# Mutations in a minibinder against serine acetyltransferase

The starting design is a 71-residue, three-helix minibinder that sits against a largely helical surface of a serine acetyltransferase from Bacteroidota. All structures and binding effects described here are predicted by computation, and none has been measured.

Target sequence: MKPHMLKCDSHRYIKKGENKSLRKVLGGPGVRFMYLFRMCNIYGALHPLGVIARFFFRRMQVKYGFQIPHTCKIGSGLFLGHYGSIVINQHAVLGENCNVAQGVTVGHVSRGAKKGSPIIGNRVWIGANAVVVGNVKIGNDVLIAPLSFVNFDVPDHAVVVGNPAKIVSMKGSEGYIKNV

Starting design: MSDEEFEKEAMKEMAKEGLEMIEEMLEAFESGDEKAAEYMAEMSDLTDPENKEEAIEMLEYYRDEYKEMLS

Predicted starting complex, target first:
């Protein structure tokens, strides 16, 4: 893991300009989950810190419904603003500074032309209960509206809405991604 | 706080939380607290859930490791 990821993760959860202690920063469900996620990637399964990190990580996965394996490739700064059932397939890729809301599924498709899991770029805002599935590429700076069903490639800066989703503008996610 | 300082403090916090959890687990096993069964289930990927002695030895090892990290 790159040495700055923990700080980048935690920065997403504080208001700009606030001076907060490490303990307060790591206290909320989303930021604590990401802290544990990163600890599981820094320390192996047999390392003492790796053992206890995995213990706490599993407890959070169950307690808050964060079904996000520590083996997922997730860039710095993932924002989990509301807990609830969130599913991210282990083979999915998320870039830097994404937002993933409650109820989101980033899922695997087992057959067909889109077999596989999504590759998601940087600064993608994924609204509540949206579903992104299959071997699709979601570009940078994309906004996926709540309740959208996305099973196709989405170009950079797109705003997608609906089930099935459609591209409705190219205004992107600007203004939605905070504390970068 | 620099990135390196932040990471060092985060690692120390994990060791502190680890030590607190291990001591709670050991107390539960020693006192016969019903939580001991829950801890055994949670540790099933580390130790045989039917071998209390192995679990205690593993916990004592981790307790000492965390204490060393914090010294």
């Amino acid at each position: 893991m790159k040495p700055h990821m923990l700080k980048c993760d935690s920065h997403r959860y504080i208001k700009k300009g606030e001076n907060k202690s490490l303990r307060k920063v790591l206290g909320g469900p989303g930021v604590r989950f990401m802290y544990l996620f990163r600890m599981c990637n820094i320390y192996g399964a047999l390392h003492p810190l790796g053992v206890i990190a995995r213990f706490f990580f599993r407890r959070m996965q169950v307690k808050y419904g964060f079904q996000i394996p520590h083996t997922c490739k997730i860039g710095s700064g993932l924002f989990l603003g509301h807990y609830g059932s969130i599913v991210i397939n282990q083979h999915a890729v998320l870039g830097e500074n994404c937002n993933v809301a409650q109820g989101v599924t980033v899922g695997h498709v087992s057959r067909g032309a889109k077999k596989g899991s999504p590759i998601i770029g940087n600064r993608v805002w994924i609204g509540a209960n949206a579903v992104v599935v299959g071997n699709v590429k979601i570009g940078n700076d994309v906004l996926i509206a709540p309740l959208s069903f996305v099973n196709f490639d989405v170009p950079d800066h797109a705003v997608v809405v609906g089930n099935p989703a459609k591209i409705v503008s190219m205004k992107g996610s600007e203004g939605y991604i905070k504390n970068v | 706080m620099s990135d390196e300082e932040f990471e060092k403090e985060a690692m120390k916090e994990m060791a502190k939380e680890g030590l607190e959890m291990i001591e709670e687990m050991l107390e539960a096993f020693e006192s016969g607290d019903e939580k001991a069964a829950e801890y055994m289930a949670e540790m099933s990927d580390l130790t045989d859930p039917e071998n209390k002695e192995e679990a205690i030895e593993m916990l004592e090892y981790y307790r000492d490791e965390y204490k060393e990290m914090l010294s």

Binder helix 1 supplies much of the interface. Its Met14 lies in a hydrophobic pocket formed by target Tyr35, Leu36, Met39, Leu49, Ile52, Ala53 and Phe56, with binder Phe6 and Met21 covering nonpolar surface on either side. Helix 2 presents acidic side chains to target Arg58 and Arg59, and helix 3 rests on the patch around target Pro48. This is the first working design, and all mutations are in the binder.

(1) Glu13 to Ile and Tyr39 to Phe together increase predicted affinity. On helix 1, Glu13 forms a salt bridge with target Arg23, whereas Ile13 lies against target Leu22, Arg23 and Leu26. Position 39, on helix 2, only grazes target Arg59 with either ring. Covering the target leucines with a nonpolar side chain is the likelier source of the gain, although the mutations are not tested separately. Binder Leu46 also shifts from target Val51 to Arg54 and Phe55. This mutant becomes the working design.

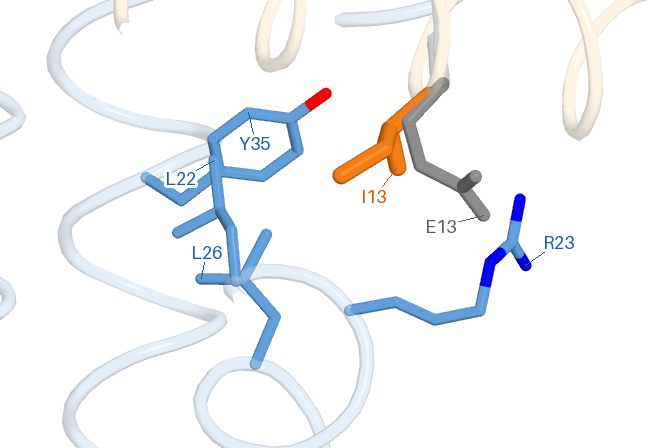
Glu13 to Ile near target Leu22, Arg23, Leu26 and Tyr35, with the old side chain in gray, the new one in orange and target residues in blue. Throughout, dashed lines are the polar contacts of just the one model drawn; some don't hold up in repeat predictions, and the text doesn't count them.

(2) With Met21 to Gln and Leu46 to Phe, predicted affinity decreases sharply. Met21 on helix 1 covers target Ile52, Phe55 and Phe56. Glutamine retains only Phe56 from that group and adds a hydrogen bond to target Arg59. On helix 2, Phe46 meets the same target residues as the leucine. The hydrogen bond may be poor compensation for the lost hydrophobic contact, though the bulkier ring could also contribute.

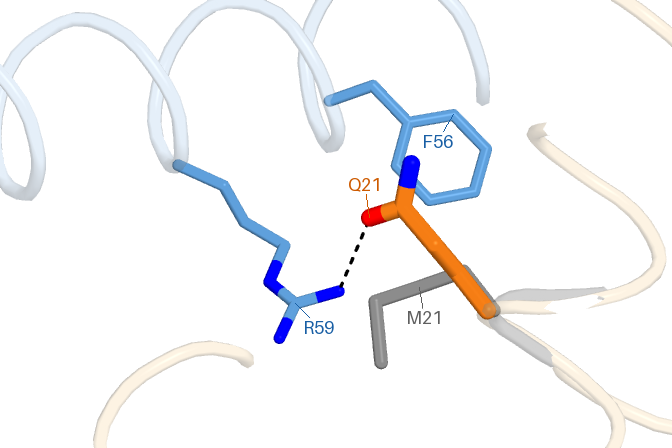
Met21 to Gln beside target Phe56 and Arg59, with the old binder superimposed on the new pose.

(3) The mutant carrying Leu46 to Thr and Tyr62 to Phe is much less likely to bind, by the model. The short, polar threonine gives up target Arg54 and Phe55 and only brushes Val51. On helix 3, Phe62 preserves the tyrosine's contacts with target Pro48 and Val51. This points to lost packing at position 46, without excluding a role for the tyrosine hydroxyl.

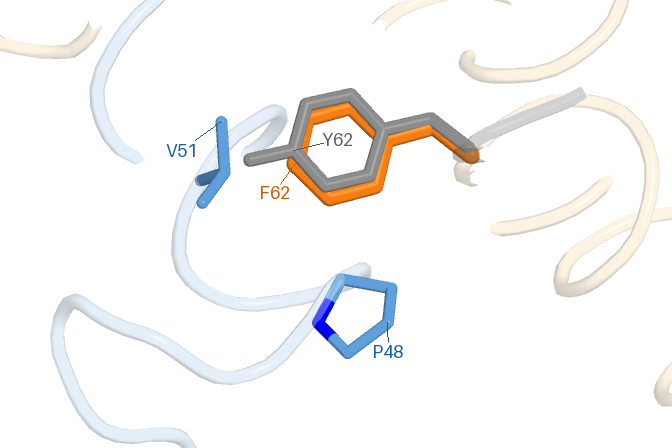
Tyr62 to Phe beside target Pro48 and Val51.

(4) Ala15 to Trp with Leu46 to Glu produces a large decrease in predicted affinity. The mutant cannot be placed reliably on the target, so its contacts are unknown. In the working design, Ala15 on helix 1 sits just within reach of target Leu49, where tryptophan may not fit. Glutamate at position 46 would bring a charge against target Phe55, a cost that nearby arginines might not offset.

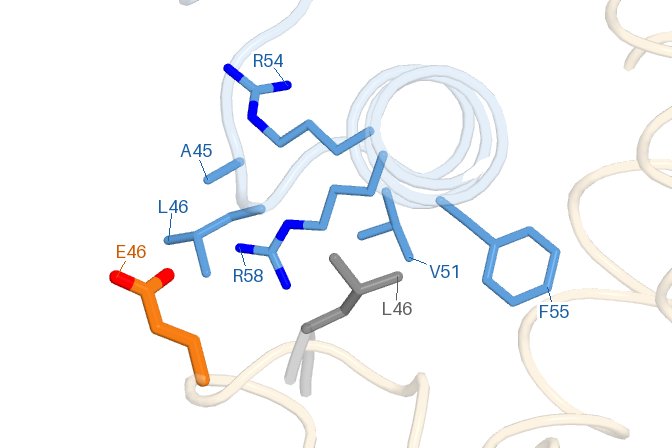
Leu46 to Glu, overlaid on the earlier design's pose, near target Val51, Arg54, Phe55 and Arg58.

(5) Lys16 to Arg and Glu42 to Asp decrease predicted affinity substantially. Lys16 on helix 1 lies close to the like charge of target Arg23, and arginine keeps that charge without finding a stable contact. On helix 2, Asp42 retains both the contact with target Phe55 and the salt bridge to Arg59. Elsewhere, binder Met25 loses target Phe55 and binder Leu46 loses target Arg54. The shorter acid may pull helix 2 out of position, but the contacts at the mutated sites do not explain so large a loss.

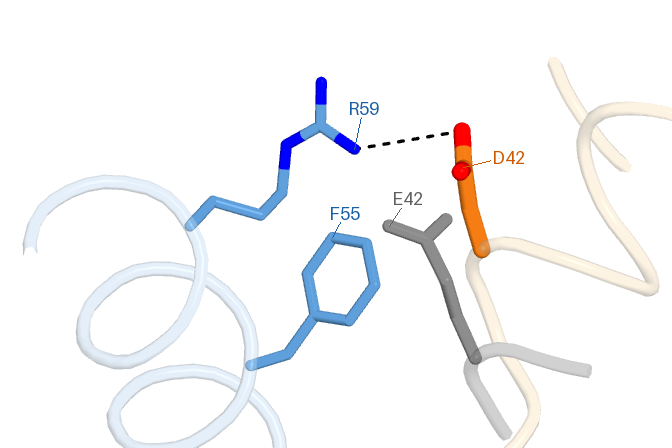
Glu42 to Asp beside target Phe55 and Arg59.

(6) Combining Gly18 to Ser with Tyr66 to Phe makes the design far less likely to bind, by the model. No dependable pose emerges. In the working design, Gly18 on helix 1 lightly meets target Ile52 and Phe56, so even a small side chain could crowd the interface. Tyr66 on helix 3 forms a hydrogen bond to the backbone of target Pro48, which a phenylalanine ring cannot make. Either mutation could contribute.

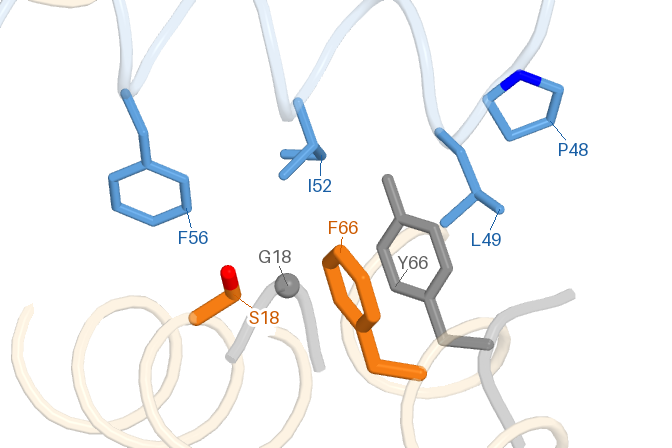
Tyr66 to Phe and Gly18 to Ser near target Pro48, Leu49, Ile52 and Phe56.

(7) For Asp45 to Glu with Met69 to Phe, predicted affinity decreases steeply. In the working design, Asp45 on helix 2 rests against target Arg58, and Met69 on helix 3 against target Leu49. The mutant's placement is uncertain. A longer acid or a rigid ring might fit these edges poorly, but there are no reliable new contacts to support either explanation.

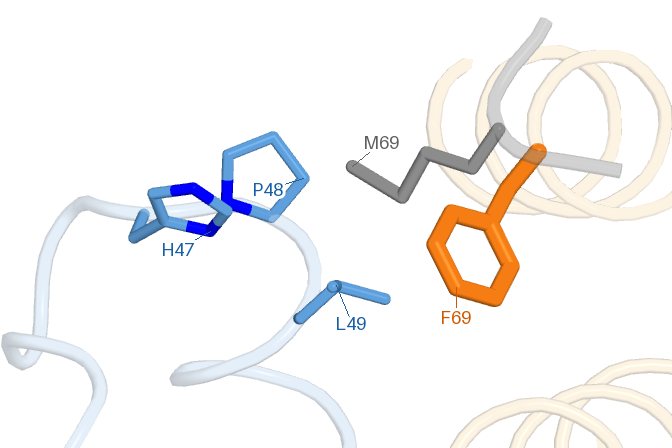
Met69 to Phe near target His47, Pro48 and Leu49.

(8) Met14 to Ile and Glu42 to Tyr greatly decrease predicted affinity, again leaving the pose unresolved. The long, flexible Met14 reaches across the central pocket, which a shorter, β-branched isoleucine probably cannot fill in the same way. Tyrosine at position 42 also removes the charge that pairs with target Arg59. The two effects cannot be separated.

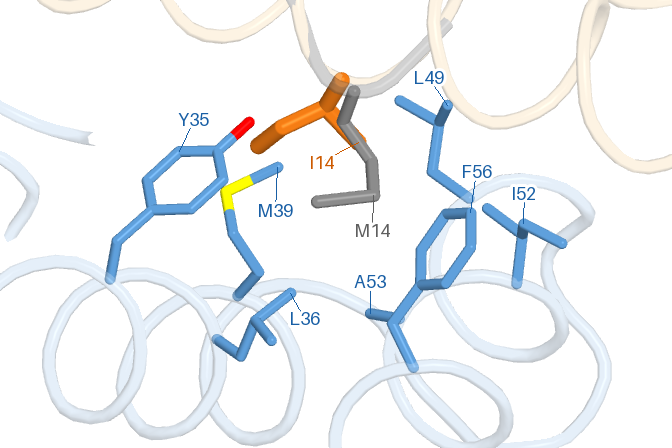
Met14 to Ile, overlaid on the earlier design's pose, among target Tyr35, Leu36, Met39, Leu49, Ile52, Ala53 and Phe56.

(9) A mutant with Glu42 to Arg and Tyr62 to Trp is much less likely to bind, by the model, and has no well-defined position on the target. Arginine would replace the salt bridge to target Arg59 with a pairing of like charges. Tryptophan may also be too large for the space Tyr62 occupies against target Pro48 and Val51.

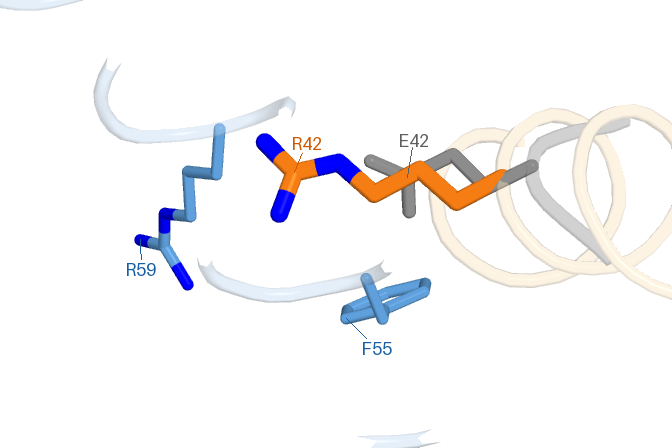
Glu42 to Arg near target Phe55 and Arg59.

(10) With Ala10 to Ile and Met11 to Val, both on helix 1, predicted affinity decreases. Ile10 reaches target Leu6, Leu22, Tyr35 and Met39, but the backbone hydrogen bond from position 10 to target Tyr35 disappears. Val11 keeps the methionine's contact with target Leu49. Binder Ile13 loses target Leu26 and binder Met14 loses target Phe56, suggesting that added bulk gains local packing at the expense of the whole helix's fit.

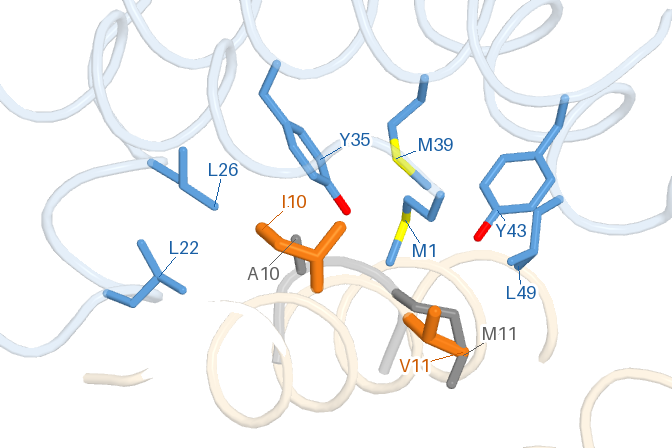
Ala10 to Ile and Met11 to Val near target Leu22, Leu26, Tyr35, Met39, Tyr43 and Leu49.

(11) Phe6 to His with Met11 to Leu brings a large decrease in predicted affinity. Near the start of helix 1, histidine keeps target Lys7 and Leu22 but exchanges contact with target Leu6 for a hydrogen bond to Ser10. Leu11 meets target Tyr43 instead of Leu49. A more polar ring probably suits this leucine-lined patch less well, and the departure from Leu49 may add to the loss.

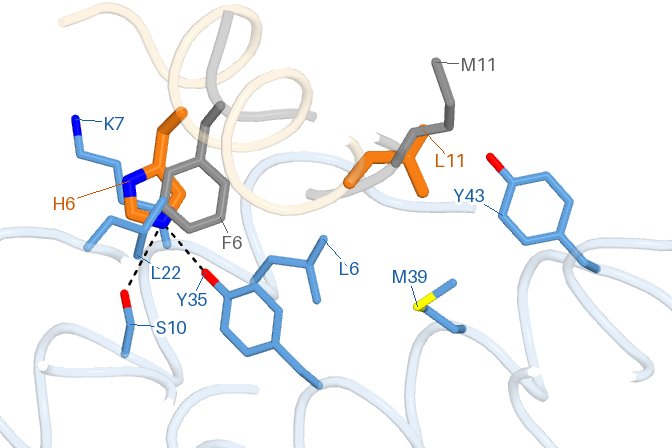
Phe6 to His and Met11 to Leu near target Leu6, Lys7, Ser10, Leu22 and Tyr43.

(12) With Lys16 to Glu and Ile22 to Val, the design is more likely to bind, by the model. Glu16 forms a salt bridge with target Arg23, where lysine had placed a like charge. Binder position 22, also on helix 1, makes no lasting target contact with either side chain. The charge reversal is therefore the more plausible cause, although it is not isolated. Binder Phe6 also gains contact with target Ser10. Both mutations are carried into the working design.

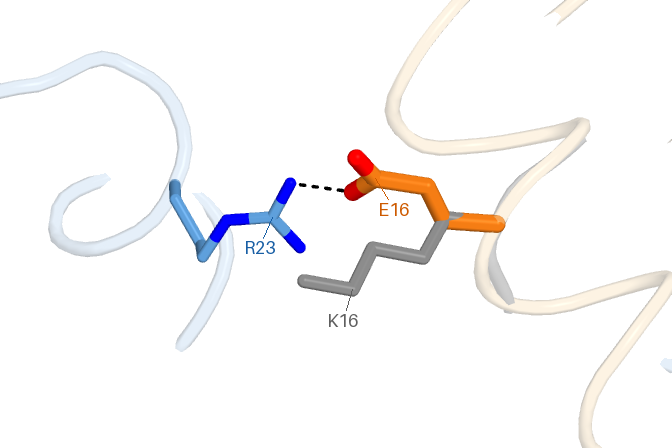
Lys16 to Glu beside target Arg23.

(13) Met11 to Leu and Tyr62 to Leu decrease predicted affinity relative to the new working design. Leu11 leaves target Leu49 for Met39 and Tyr43, while Leu62 keeps target Pro48 but no longer reaches Val51. The working design's salt bridge between binder Glu38 and target Arg59 is also lost. Reduced coverage of the nonpolar patch around target Leu49 and Val51 may account for the result.

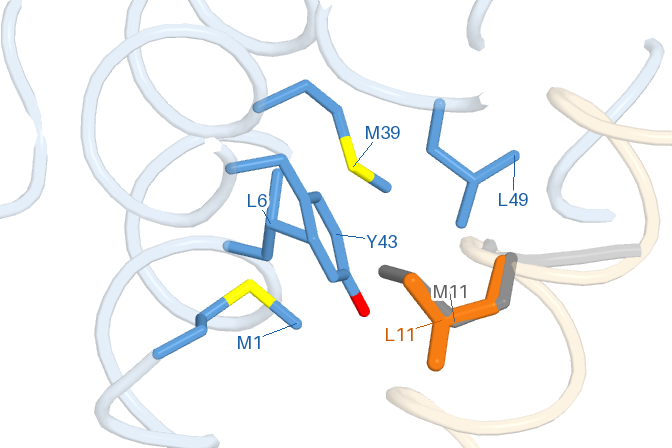
Met11 to Leu near target Met1, Leu6, Met39, Tyr43 and Leu49.

(14) When Met11 to Leu is paired with Met14 to Phe, predicted affinity decreases sharply. Leu11 again trades target Leu49 for Tyr43. Phe14 occupies most of the central pocket, but loses target Phe56 and the backbone hydrogen bond to target Tyr35. Binder Ile13, Glu38 and Thr47 lose contacts too, consistent with a rigid ring disturbing how the binder sits, though Leu11 may share the responsibility.

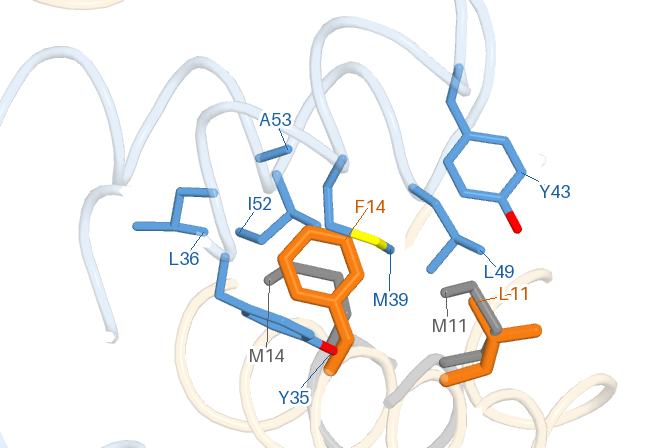
Met14 to Phe and Met11 to Leu among target Tyr35, Leu36, Met39, Tyr43, Leu49, Ile52 and Ala53.

(15) Glu7 to Arg and Glu38 to Arg leave the design far less likely to bind, by the model. On helix 1, Arg7 keeps the contact with target Pro3 and adds target Met1. On helix 2, Arg38 loses the salt bridge to target Arg59 and finds no steady replacement. Besides breaking that pair, the mutations make the binder more positive, which is probably unfavorable against a site rich in arginine.

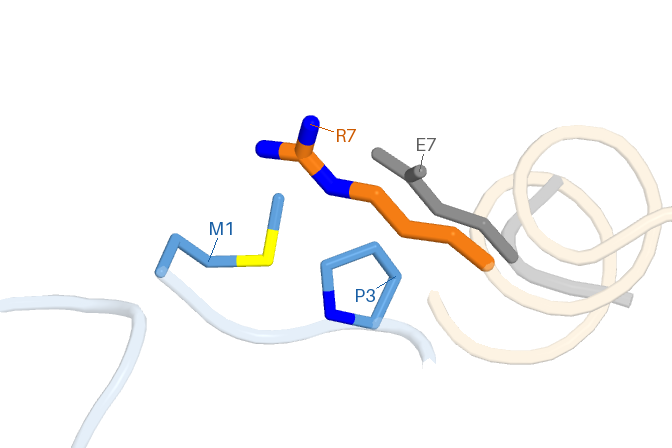
Glu7 to Arg beside target Met1 and Pro3.

(16) For Asp48 to Gly with Tyr66 to Phe, predicted affinity decreases. Binder position 48 lies in a loop and has no persistent target contact before or after. Phe66 still lies against target Pro48, Leu49 and Ile52, but lacks the hydrogen bond to the Pro48 backbone. Together with mutant 6, this suggests that the hydroxyl matters, although glycine could also loosen the loop.

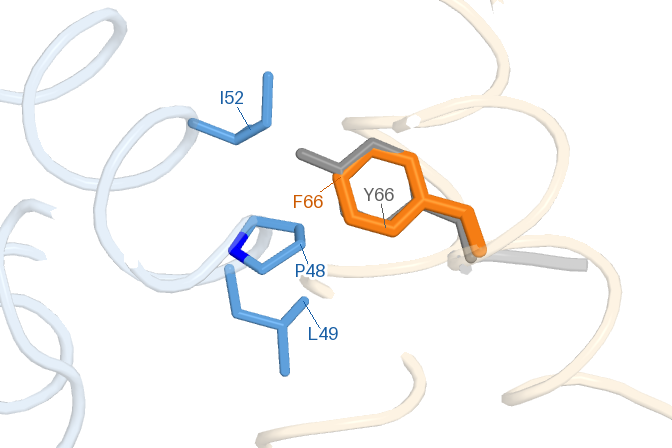
Tyr66 to Phe beside target Pro48, Leu49 and Ile52.

(17) Met14 to Phe with Met21 to Leu decreases predicted affinity by a wide margin. Phe14 keeps target Tyr35, Leu36 and Met39, but loses Leu49, Ile52, Ala53 and Phe56 across the pocket, as well as the backbone hydrogen bond to Tyr35. Leu21 preserves the methionine's contacts with target Ile52, Phe55 and Phe56. As in mutant 14, a poorly fitting ring at position 14 is the likelier explanation.

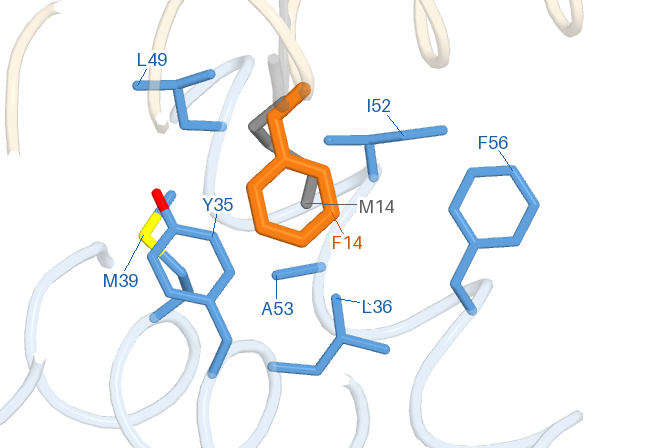
Met14 to Phe among target Tyr35, Leu36, Met39, Leu49, Ile52, Ala53 and Phe56.

The best design overall is mutant 12, which carries Glu13 to Ile, Lys16 to Glu, Ile22 to Val and Tyr39 to Phe. Its predicted affinity is far higher than that of the starting design, and its interface is modelled with confidence.

Final design: MSDEEFEKEAMKIMAEEGLEMVEEMLEAFESGDEKAAEFMAEMSDLTDPENKEEAIEMLEYYRDEYKEMLS

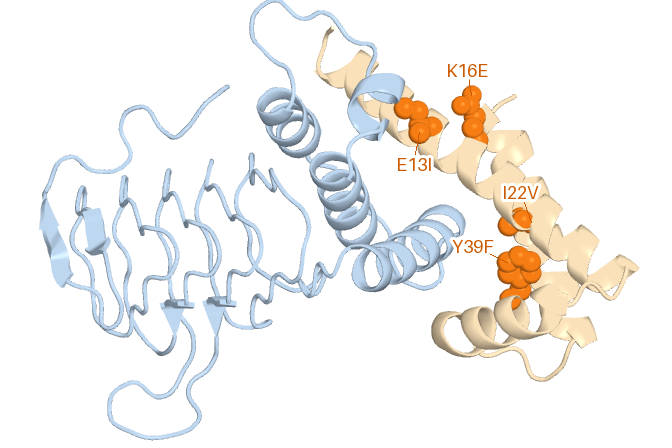
The final complex, with the target in pale blue, the binder in pale orange and the side chains that differ from the starting design as orange spheres.

The predictions favor a binder with a closely fitted hydrophobic center and an acidic rim, although every mutant carries paired mutations, so preferences at single positions are inferences. On helix 1, they favor a flexible methionine at position 14 in the central pocket, flanked by nonpolar side chains: Phe6 against target Leu6, Met11 against target Leu49, Ile13 against target Leu22 and Leu26, and Met21 across target Ile52, Phe55 and Phe56. Small residues at binder positions 10, 15 and 18 appear to let this helix sit close and keep its backbone hydrogen bonds to target Tyr35. On the other helices, the favored residues are Leu46 against target Arg54 and Phe55, and Tyr62 and Tyr66 around target Pro48, with the Tyr66 hydroxyl bonding to the target backbone.

At the rim, the predictions favor glutamate at binder position 16 for target Arg23, and at positions 38 and 42 for target Arg59. They disfavor positive charge facing these arginines, a shorter acid at 42, polar replacements at 6, 21 or 46, and a β-branched or aromatic residue at 14. New contacts are not expected to help when they come at the cost of the existing hydrophobic fit.